The target was a DNA alkylation repair protein from Bacteroidota, possibly a single domain of it. Its binding site was a largely helical surface mixing aromatic and charged side chains.

Target sequence: MTFTLQPLIASYEANASPAKATQMKAYMKDQFEYLGLPSPLRKELTKTFYSGQGLPQAEQLESIVSACWQMPYREYKYFAMELMVKMKKKVGHDAIHLYERLITEESWWDTIDLLAPSLVGYHFMEYPEERTKYLNKWLKSGNIWLQRSCILFQLKYKLDTDTRLLGSIVLKLKDSKEFFIRKAIGWSLREYSKTDPGFVVRFVQTHELSGLSHREALKWLERQ

Starting nanobody: DVQLVESGGGLVQAGGSLGLSCAASGTISNSNDMGWYRQAPGKQREMVATSIDEDYNIYADSAKGRFTISRDNAKNTVYLQMNSLKPEDTAVYYCNYMNIRNIDNFDNYWGQGTQVTVSS

A model of the two together, with the target as the first chain:
């Protein structure tokens, strides 16, 4: 049976809600159009779709994801990212090129904050030798979403976090005026403080971060 | 639950100015977005300006250079100063509040709206 998106599209469209779409669009500051499928419903419809279609072959993944990324409703990007996560062990070192492209296209926090920790993070655990090349490129790019991805790819690493690398990235970006960069710096340090609080306390005492980054970095520790 | 109370709407001549305010009460998070949306008759609601936390403002193209959003976080209040008003700015203006960035929860809150009418 040939894998096709048409049953997914039909299922999503049949369950669309204009009222929910209006709320979801405003939630994203009118950046994107929505069908109006809240996450629990969308995930149930997706589960039913996989029961009927199975998963695609790894060779089809990029074309399916690219098609979803071109669709006019944001829910298709959420489907595509979830599919990439399900199949991440079936793709090779070239997958980073797809992730890089998606990070730059129709970007907002909703796509970046899944792509970076779940896909880029997994990729750089499997291919750590690729880190320097891509991270240097992304840091120099001037694209805040590529830069945010550099900050966030280790978000789930816990004990596997490369703290010298994390610290270096933060220091290269600490003077950015961009809200999404300052917030990501704070978030990444806050998350790591759950693993090594001493590192984070010393880091923020030793280096001058923006007020936003500093406050966010210490939030979890201050509530313990 | 969050409750929002707008004030400041009314009738104004083209070229005039008007200030809106919106006070939030209830379960207010330390990190939240507050903003203004508007809906003209027969049109979809659209974003006018949003204050993300206290550090970052987004404006619709139609508002840039004429409207200024500001906040008083001690009062959980957001303001919209509207200058150089045009008849096409006539709409009901709604306050909006959001406290979580999470695609598993798309909740946001709305005021009752305040009418702004710009006459020629």
């Amino acid at each position: 049976m040939t894998f096709t998106l048409q049953p997914l599209i039909a299922s999503y469209e049949a369950n669309a809600s204009p009222a929910k779409a209006t709320q979801m669009k405003a939630y994203m500051k009118d950046q994107f159009e929505y069908l109006g499928l809240p996450s629990p419903l969308r995930k149930e419809l997706t589960k039913t779709f996989y029961s009927g279609q199975g998963l695609p072959q790894a060779e089809q993944l990029e074309s399916i994801v690219s098609a979803c990324w071109q669709m006019p409703y944001r829910e298709y990007k959420y489907f595509a990212m979830e599919l990439m996560v399900k199949m991440k062990k079936k793709v090779g070192h070239d997958a980073i090129h797809l992730y890089e492209r998606l990070i730059t296209e129709e970007s907002w926090w909703d796509t970046i904050d899944l792509l970076a920790p779940s896909l880029v993070g997994y990729h750089f655990m499997e291919y750590p030798e690729e880190r320097t090349k891509y991270l240097n490129k992304w840091l120099k790019s001037g694209n805040i979403w590529l830069q945010r991805s550099c900050i966030l790819f280790q978000l789930k690493y816990k004990l596997d976090t490369d703290t010298r690398l994390l610290g270096s990235i933060v220091l290269k970006l600490k003077d950015s005026k961009e809200f999404f960069i300052r917030k990501a710096i704070g978030w990444s340090l806050r998350e790591y403080s759950k693993t090594d609080p001493g590192f984070v306390v010393r880091f923020v005492q030793t280096h001058e971060l923006s007020g936003l980054s500093h406050r966010e970095a210490l939030k979890w520790l201050e509530r313990q | 639950d969050v409750q929002l109370v707008e004030s400041g709407g009314g009738l104004v001549q083209a070229g005039g100015s008007l200030g809106l305010s919106c006070a939030a009460s209830g379960t207010i998070s330390n990190s939240n977005d507050m903003g203004w949306y508007r809906q003209a008759p027969g049109k979809q609601r659209e974003m006018v300006a949003t204050s993300i936390d206290e550090d970052y403002n987004i404006y619709a193209d139609s508002a840039k250079g004429r409207f200024t959003i500001s906040r008083d976080n001690a009062k959980n209040t957001v303001y919209l100063q509207m200058n150089s008003l045009k008849p096409e700015d006539t709409a009901v203006y709604y306050c909006n509040y959001m406290n979580i960035r999470n695609i598993d929860n798309f909740d946001n809150y709305w005021g009752q709206g305040t009418q702004v009418t710009v006459s020629s």

Numbering ran sequentially along each chain, with no antibody scheme. At the start, the binder's CDR3 lay along the target's Q23 to M28 and W109, CDR2 met W108, F179, K183 and R215, and framework residues touched A26 and D30. All structures and binding effects here are computed estimates that experiments would have to confirm.

Trial 1 combined N30D, I100M and N108Q, which raised predicted affinity. Binder Q108 kept the hydrogen bond to the backbone of target Q23 and added packing against Y27, while M100 preserved a backbone hydrogen bond to Y27. In CDR1, the new aspartate grazed target K219. Binder D104 lost its bonds to S39 and K43. No swap could be credited alone, and all three were carried forward as the current lead.

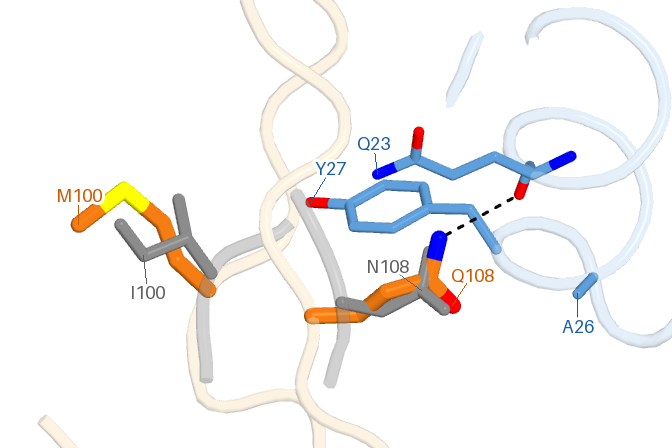
N108Q and I100M near target Q23, A26 and Y27, with old side chains gray, new ones orange and target residues blue. These views use one predicted model apiece and draw its polar contacts as dashes; the text goes by what most predictions agree on, which may be fewer bonds.

Trial 2, I52F in CDR2, was predicted to enhance affinity. Isoleucine had touched only target F179, whereas phenylalanine reached W108, F179 and F180, suggesting that a broad ring filled this aromatic patch better. Binder D104 also regained its salt bridge to K43. This variant became the current lead.

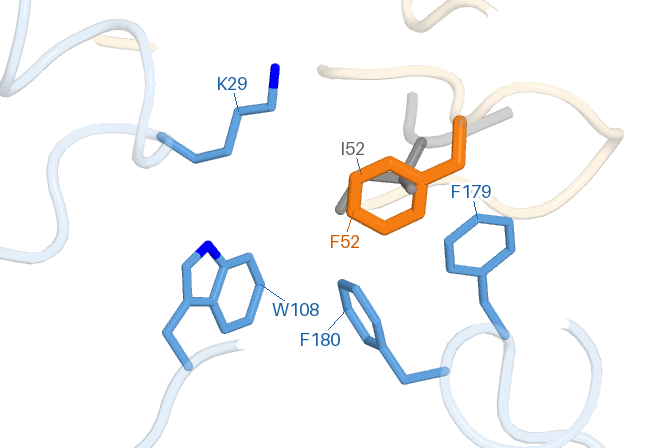
I52F beside target K29, W108, F179 and F180.

In trial 3, the I103P mutant was expected to bind far less avidly than the current lead. This CDR3 position kept target W109 but traded Y78 for M28, and the binder's CDR2 lost its salt bridges to K183 and R215. Proline restricts the backbone and may have reshaped the loop. The swap was dropped.

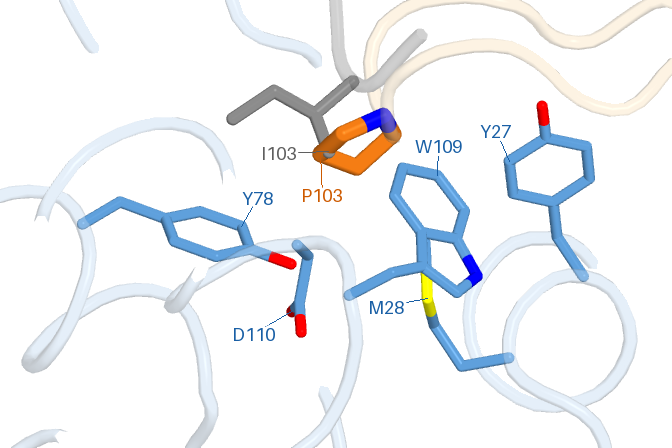
I103P among target Y27, M28, Y78, W109 and D110.

Trial 4 swapped in S31D, D33T and F106Y, leaving an about equally good binder in the prediction. Binder position 31 turned its hydrogen bond with target K183 into a salt bridge, while position 33 did the reverse with K29. Y106 kept M24 and Y27 but lost M28 and Y34. Gains and losses may have cancelled, and the current lead stayed.

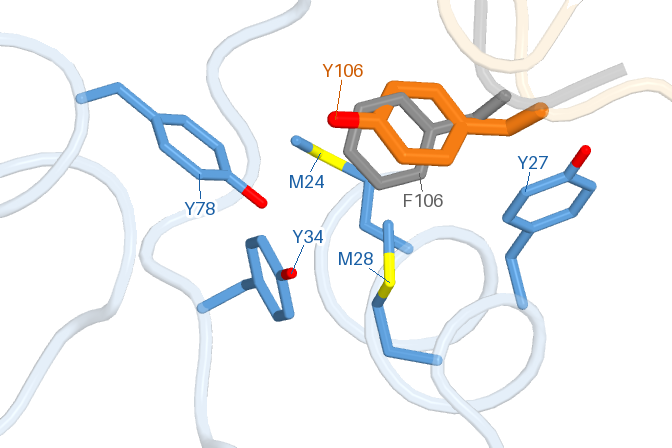
F106Y beside target M24, Y27, M28, Y34 and Y78.

Under D107S, in trial 5, the modelled interface became much weaker. This CDR3 aspartate had only brushed target Y27, and serine made no lasting contact, so direct contacts did not explain the loss. Further away, binder S31 and D53 both let go of K183, hinting at an indirect effect. The aspartate was retained.

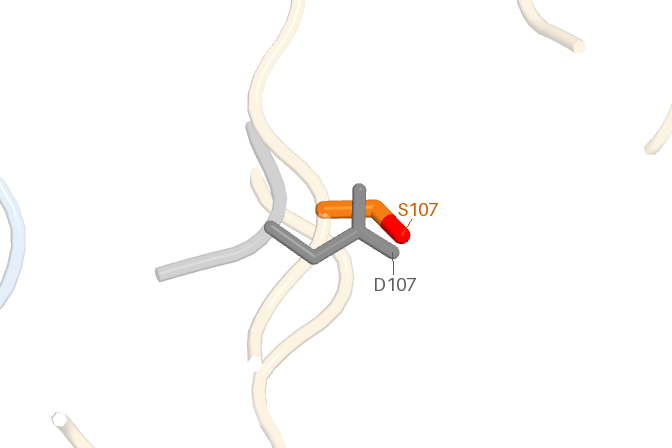
D107S, with the old binder laid onto the new pose and no target residue near enough to draw.

For trial 6, with M98A, N102S and F106Y, predicted binding persisted about unchanged. Binder A98 still packed against target Y27, S102 lost the backbone hydrogen bond to it, and Y106 again held only M24 and Y27. A new salt bridge from binder D55 to R182 may have offset those lost to K183 and R215. None of the swaps was kept.

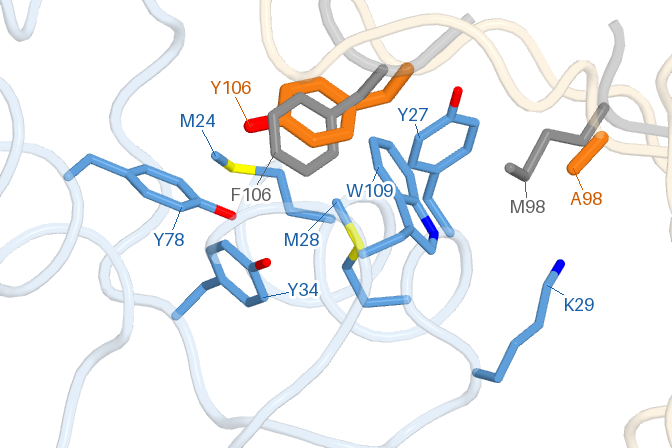
F106Y and M98A near target M24, Y27, M28, K29, Y34 and W109.

Trial 7 made N102S alone, which kept predicted affinity about level. This time serine preserved the hydrogen bond to target Y27, plausibly because it ran through the binder's backbone. The salt bridge from binder D104 to K43 vanished without evident cost. The current lead stood.

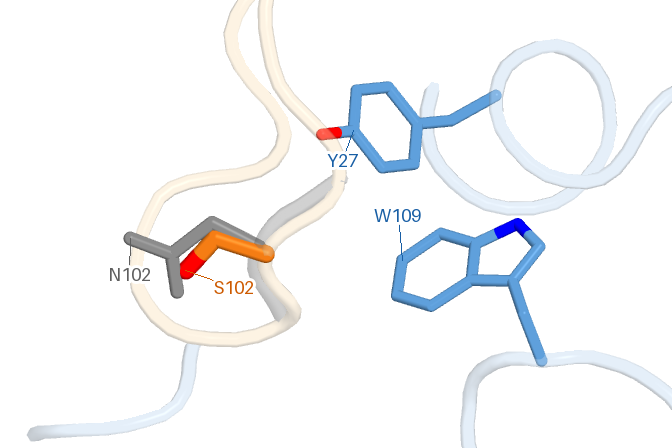
N102S beside target Y27 and W109.

In trial 8, E54D was computed to be roughly affinity-preserving. The shorter CDR2 acid exchanged a salt bridge to target R215 for one to R182 and packed against F179 and L212, while binder D33 lost its salt bridge to K29. Either arginine appeared to be a serviceable partner. The swap was not adopted.

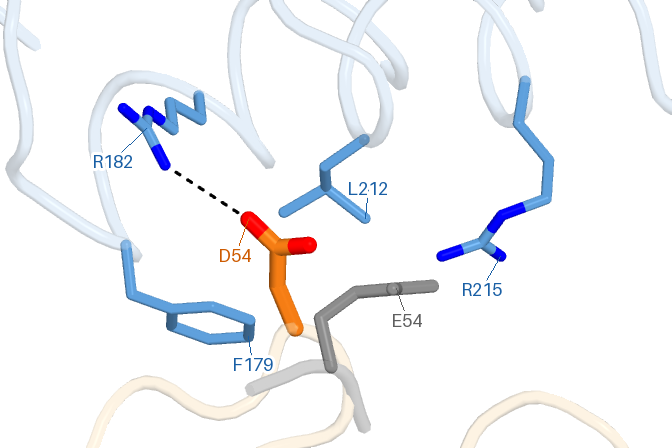
E54D among target F179, R182, L212 and R215.

The F106W mutant of trial 9 was expected to bind less avidly than the current lead. Tryptophan kept phenylalanine's contacts with target M24, Y27, M28 and Y34 and added Y78, but framework W110 of the binder lost its hydrogen bond to Q23. The bulkier ring may have nudged its neighbours, despite touching more of the target. Phenylalanine stayed.

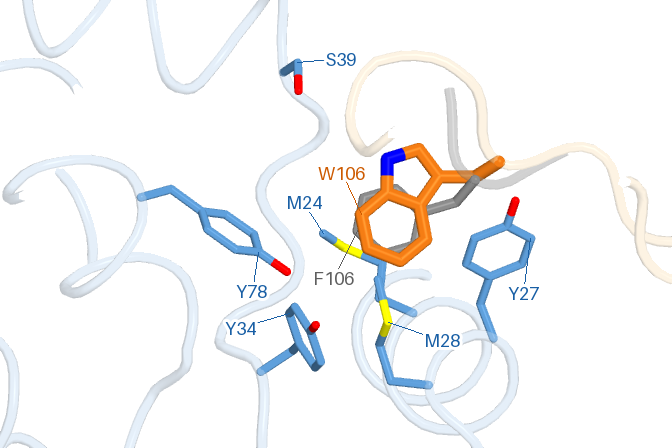
F106W among target M24, Y27, M28, Y34, S39 and Y78.

Trial 10 swapped in E54D, Y56P and F106I, leaving a much weaker predicted binder that could not be placed reliably on the target. In the current lead, binder Y56 hydrogen-bonded to target E178 and packed against F179. Since E54D had been tolerated alone, suspicion fell on the loss of the rings at 56 and 106 or on proline's rigidity, though these could not be separated. The set was discarded.

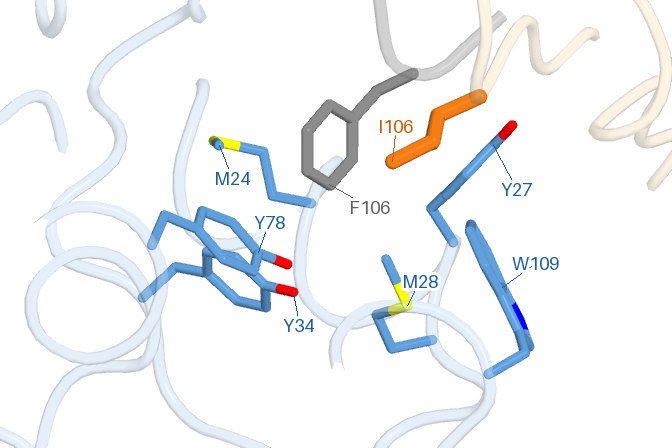
F106I, with the variant laid onto the earlier design's pose, near target M24, Y27, M28, Y34, Y78 and W109.

Under S31W, D33E and Q108M, in trial 11, the computed interface became far weaker. Binder E33 kept the salt bridge to target K29, but W31 and M108 replaced hydrogen bonds to K183 and Q23 with packing. Framework Y37 and M47 also lost contacts with target A26 and D30. The missing polar bonds may have mattered, but no swap was isolated, and none was kept.

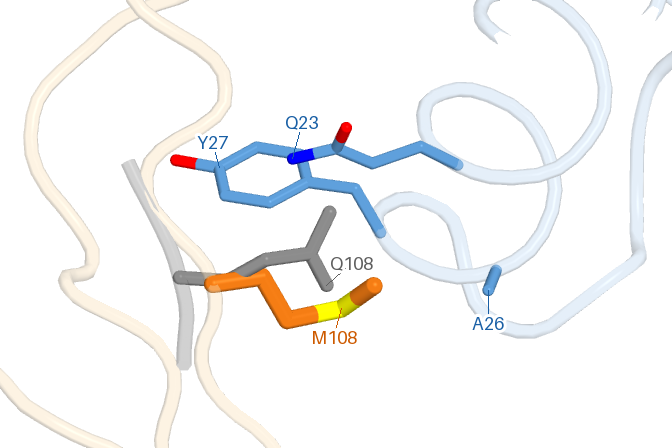
Q108M beside target Q23, A26 and Y27.

For D107R, in trial 12, predicted binding deteriorated sharply. Like serine, arginine made no stable target contact. The pose shifted, and the binder lost contacts from S31 to K183, Y37 to A26 and F52 to W108. Both swaps had removed a negative charge, which perhaps helped to hold or orient CDR3. The current lead remained.

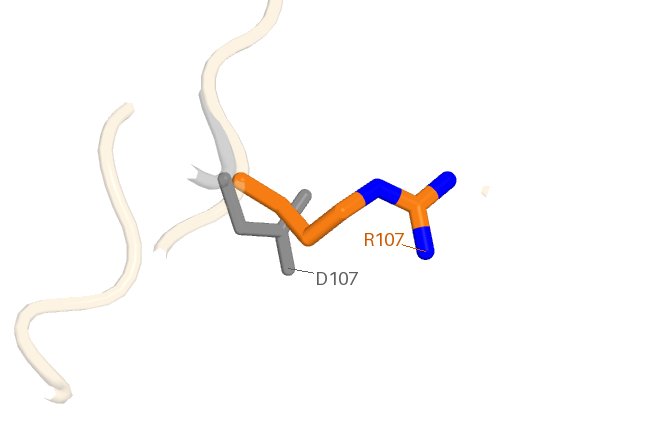
D107R, with the old binder laid onto the new pose and the target too distant to draw.

Trial 13 combined D33F, D104Y and F106L, which greatly lowered predicted affinity. Binder F33 packed against target K29, W109 and F179 but gave up the K29 salt bridge. Y104 exchanged the K43 salt bridge for glancing contacts, and L106 lost M28 and Y34. Similar losses had been tolerated separately, so their accumulation or the added bulk may have been responsible. The swaps were dropped.

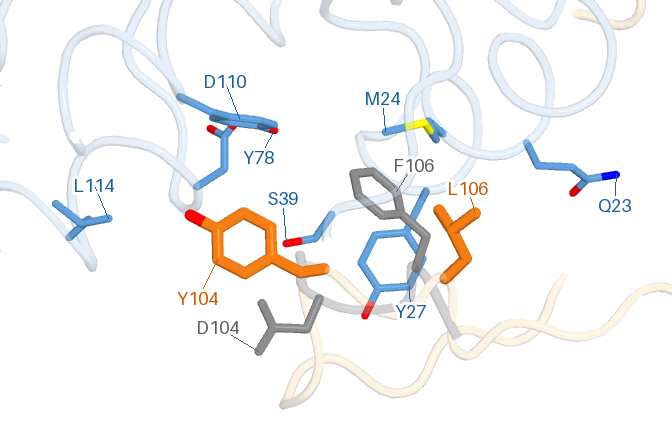
F106L and D104Y near target Q23, M24, Y27, S39, Y78, D110 and L114.

In trial 14, F52R was computed to be strongly affinity-lowering. Arginine still lay against target F179 and F180, but it lost W108 and brought a positive charge close to K29. Repulsion and a poorer match to the aromatic patch were the likely causes. F52 was retained.

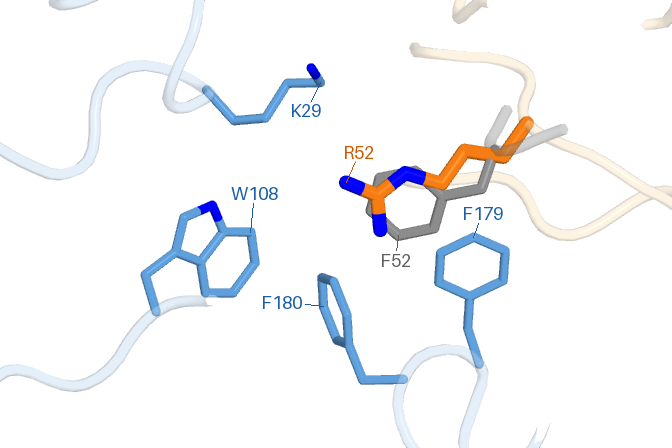
F52R beside target K29, W108, F179 and F180.

The I103Y mutant of trial 15 was expected to bind far less avidly than the current lead. Tyrosine kept target Y78 but left W109 for E82, D110 and L114, hydrogen-bonding to E82. Binder D104 ended up near the similarly charged E82, and D53 lost its salt bridge to K183. As with proline, the loop seemed to sit less well without isoleucine. The swap was set aside.

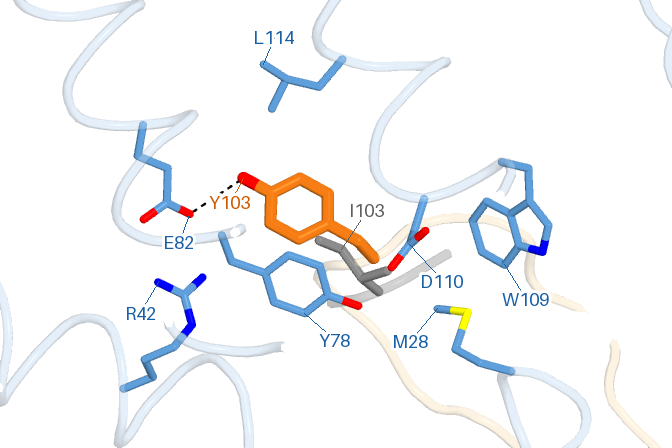
I103Y among target Y78, E82, W109, D110 and L114.

Trial 16 swapped in D107E, leaving a binder predicted to be about as good as the current lead. Glutamate, like aspartate, only skimmed target Y27. Set beside serine and arginine, this suggested that negative charge mattered here more than side-chain length, by a route the contacts did not reveal. The current lead was unchanged.

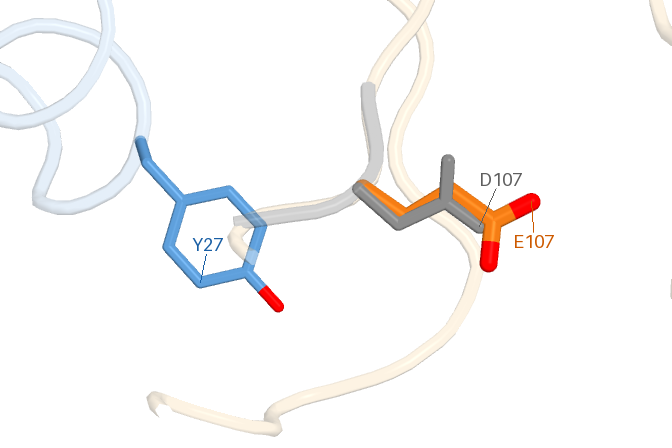
D107E beside target Y27.

The best design overall came from trial 2 and carried N30D, I52F, I100M and N108Q. It was predicted to bind far better than the start, with a confidently modelled interface in which binder D30 formed a salt bridge to target K219.

Final sequence: DVQLVESGGGLVQAGGSLGLSCAASGTISDSNDMGWYRQAPGKQREMVATSFDEDYNIYADSAKGRFTISRDNAKNTVYLQMNSLKPEDTAVYYCNYMNMRNIDNFDQYWGQGTQVTVSS

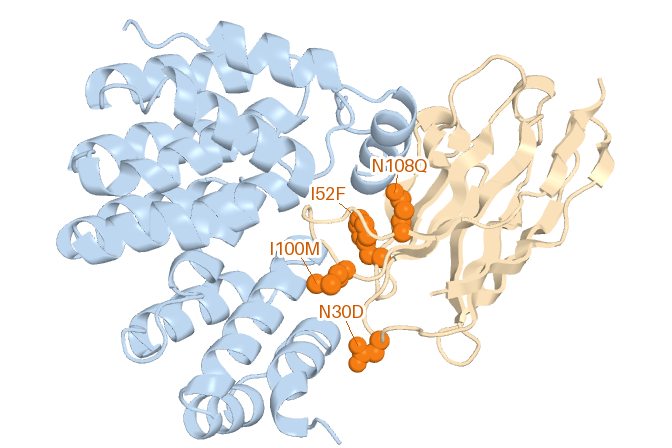
The whole final complex, with the target pale blue, the binder pale orange and side chains differing from the start as orange spheres.

The predictions favored a binder covering two aromatic regions of this target. Against target W108, F179 and F180, they preferred phenylalanine at binder position 52, with Y56 alongside. Around target Y27, the best design used backbone hydrogen bonds from 100 and 102, glutamine at 108, and phenylalanine at 106, where tyrosine was tolerated in combinations. Isoleucine at 103 suited target Y78 and W109. Binder acids at 30, 33, 53, 54 and 104 faced the target's lysines and arginines, although individual salt bridges appeared dispensable, and position 107 favored an acid despite scarcely touching the target. The predictions argued against arginine at 52, proline or tyrosine at 103, tryptophan at 106, and serine or arginine at 107.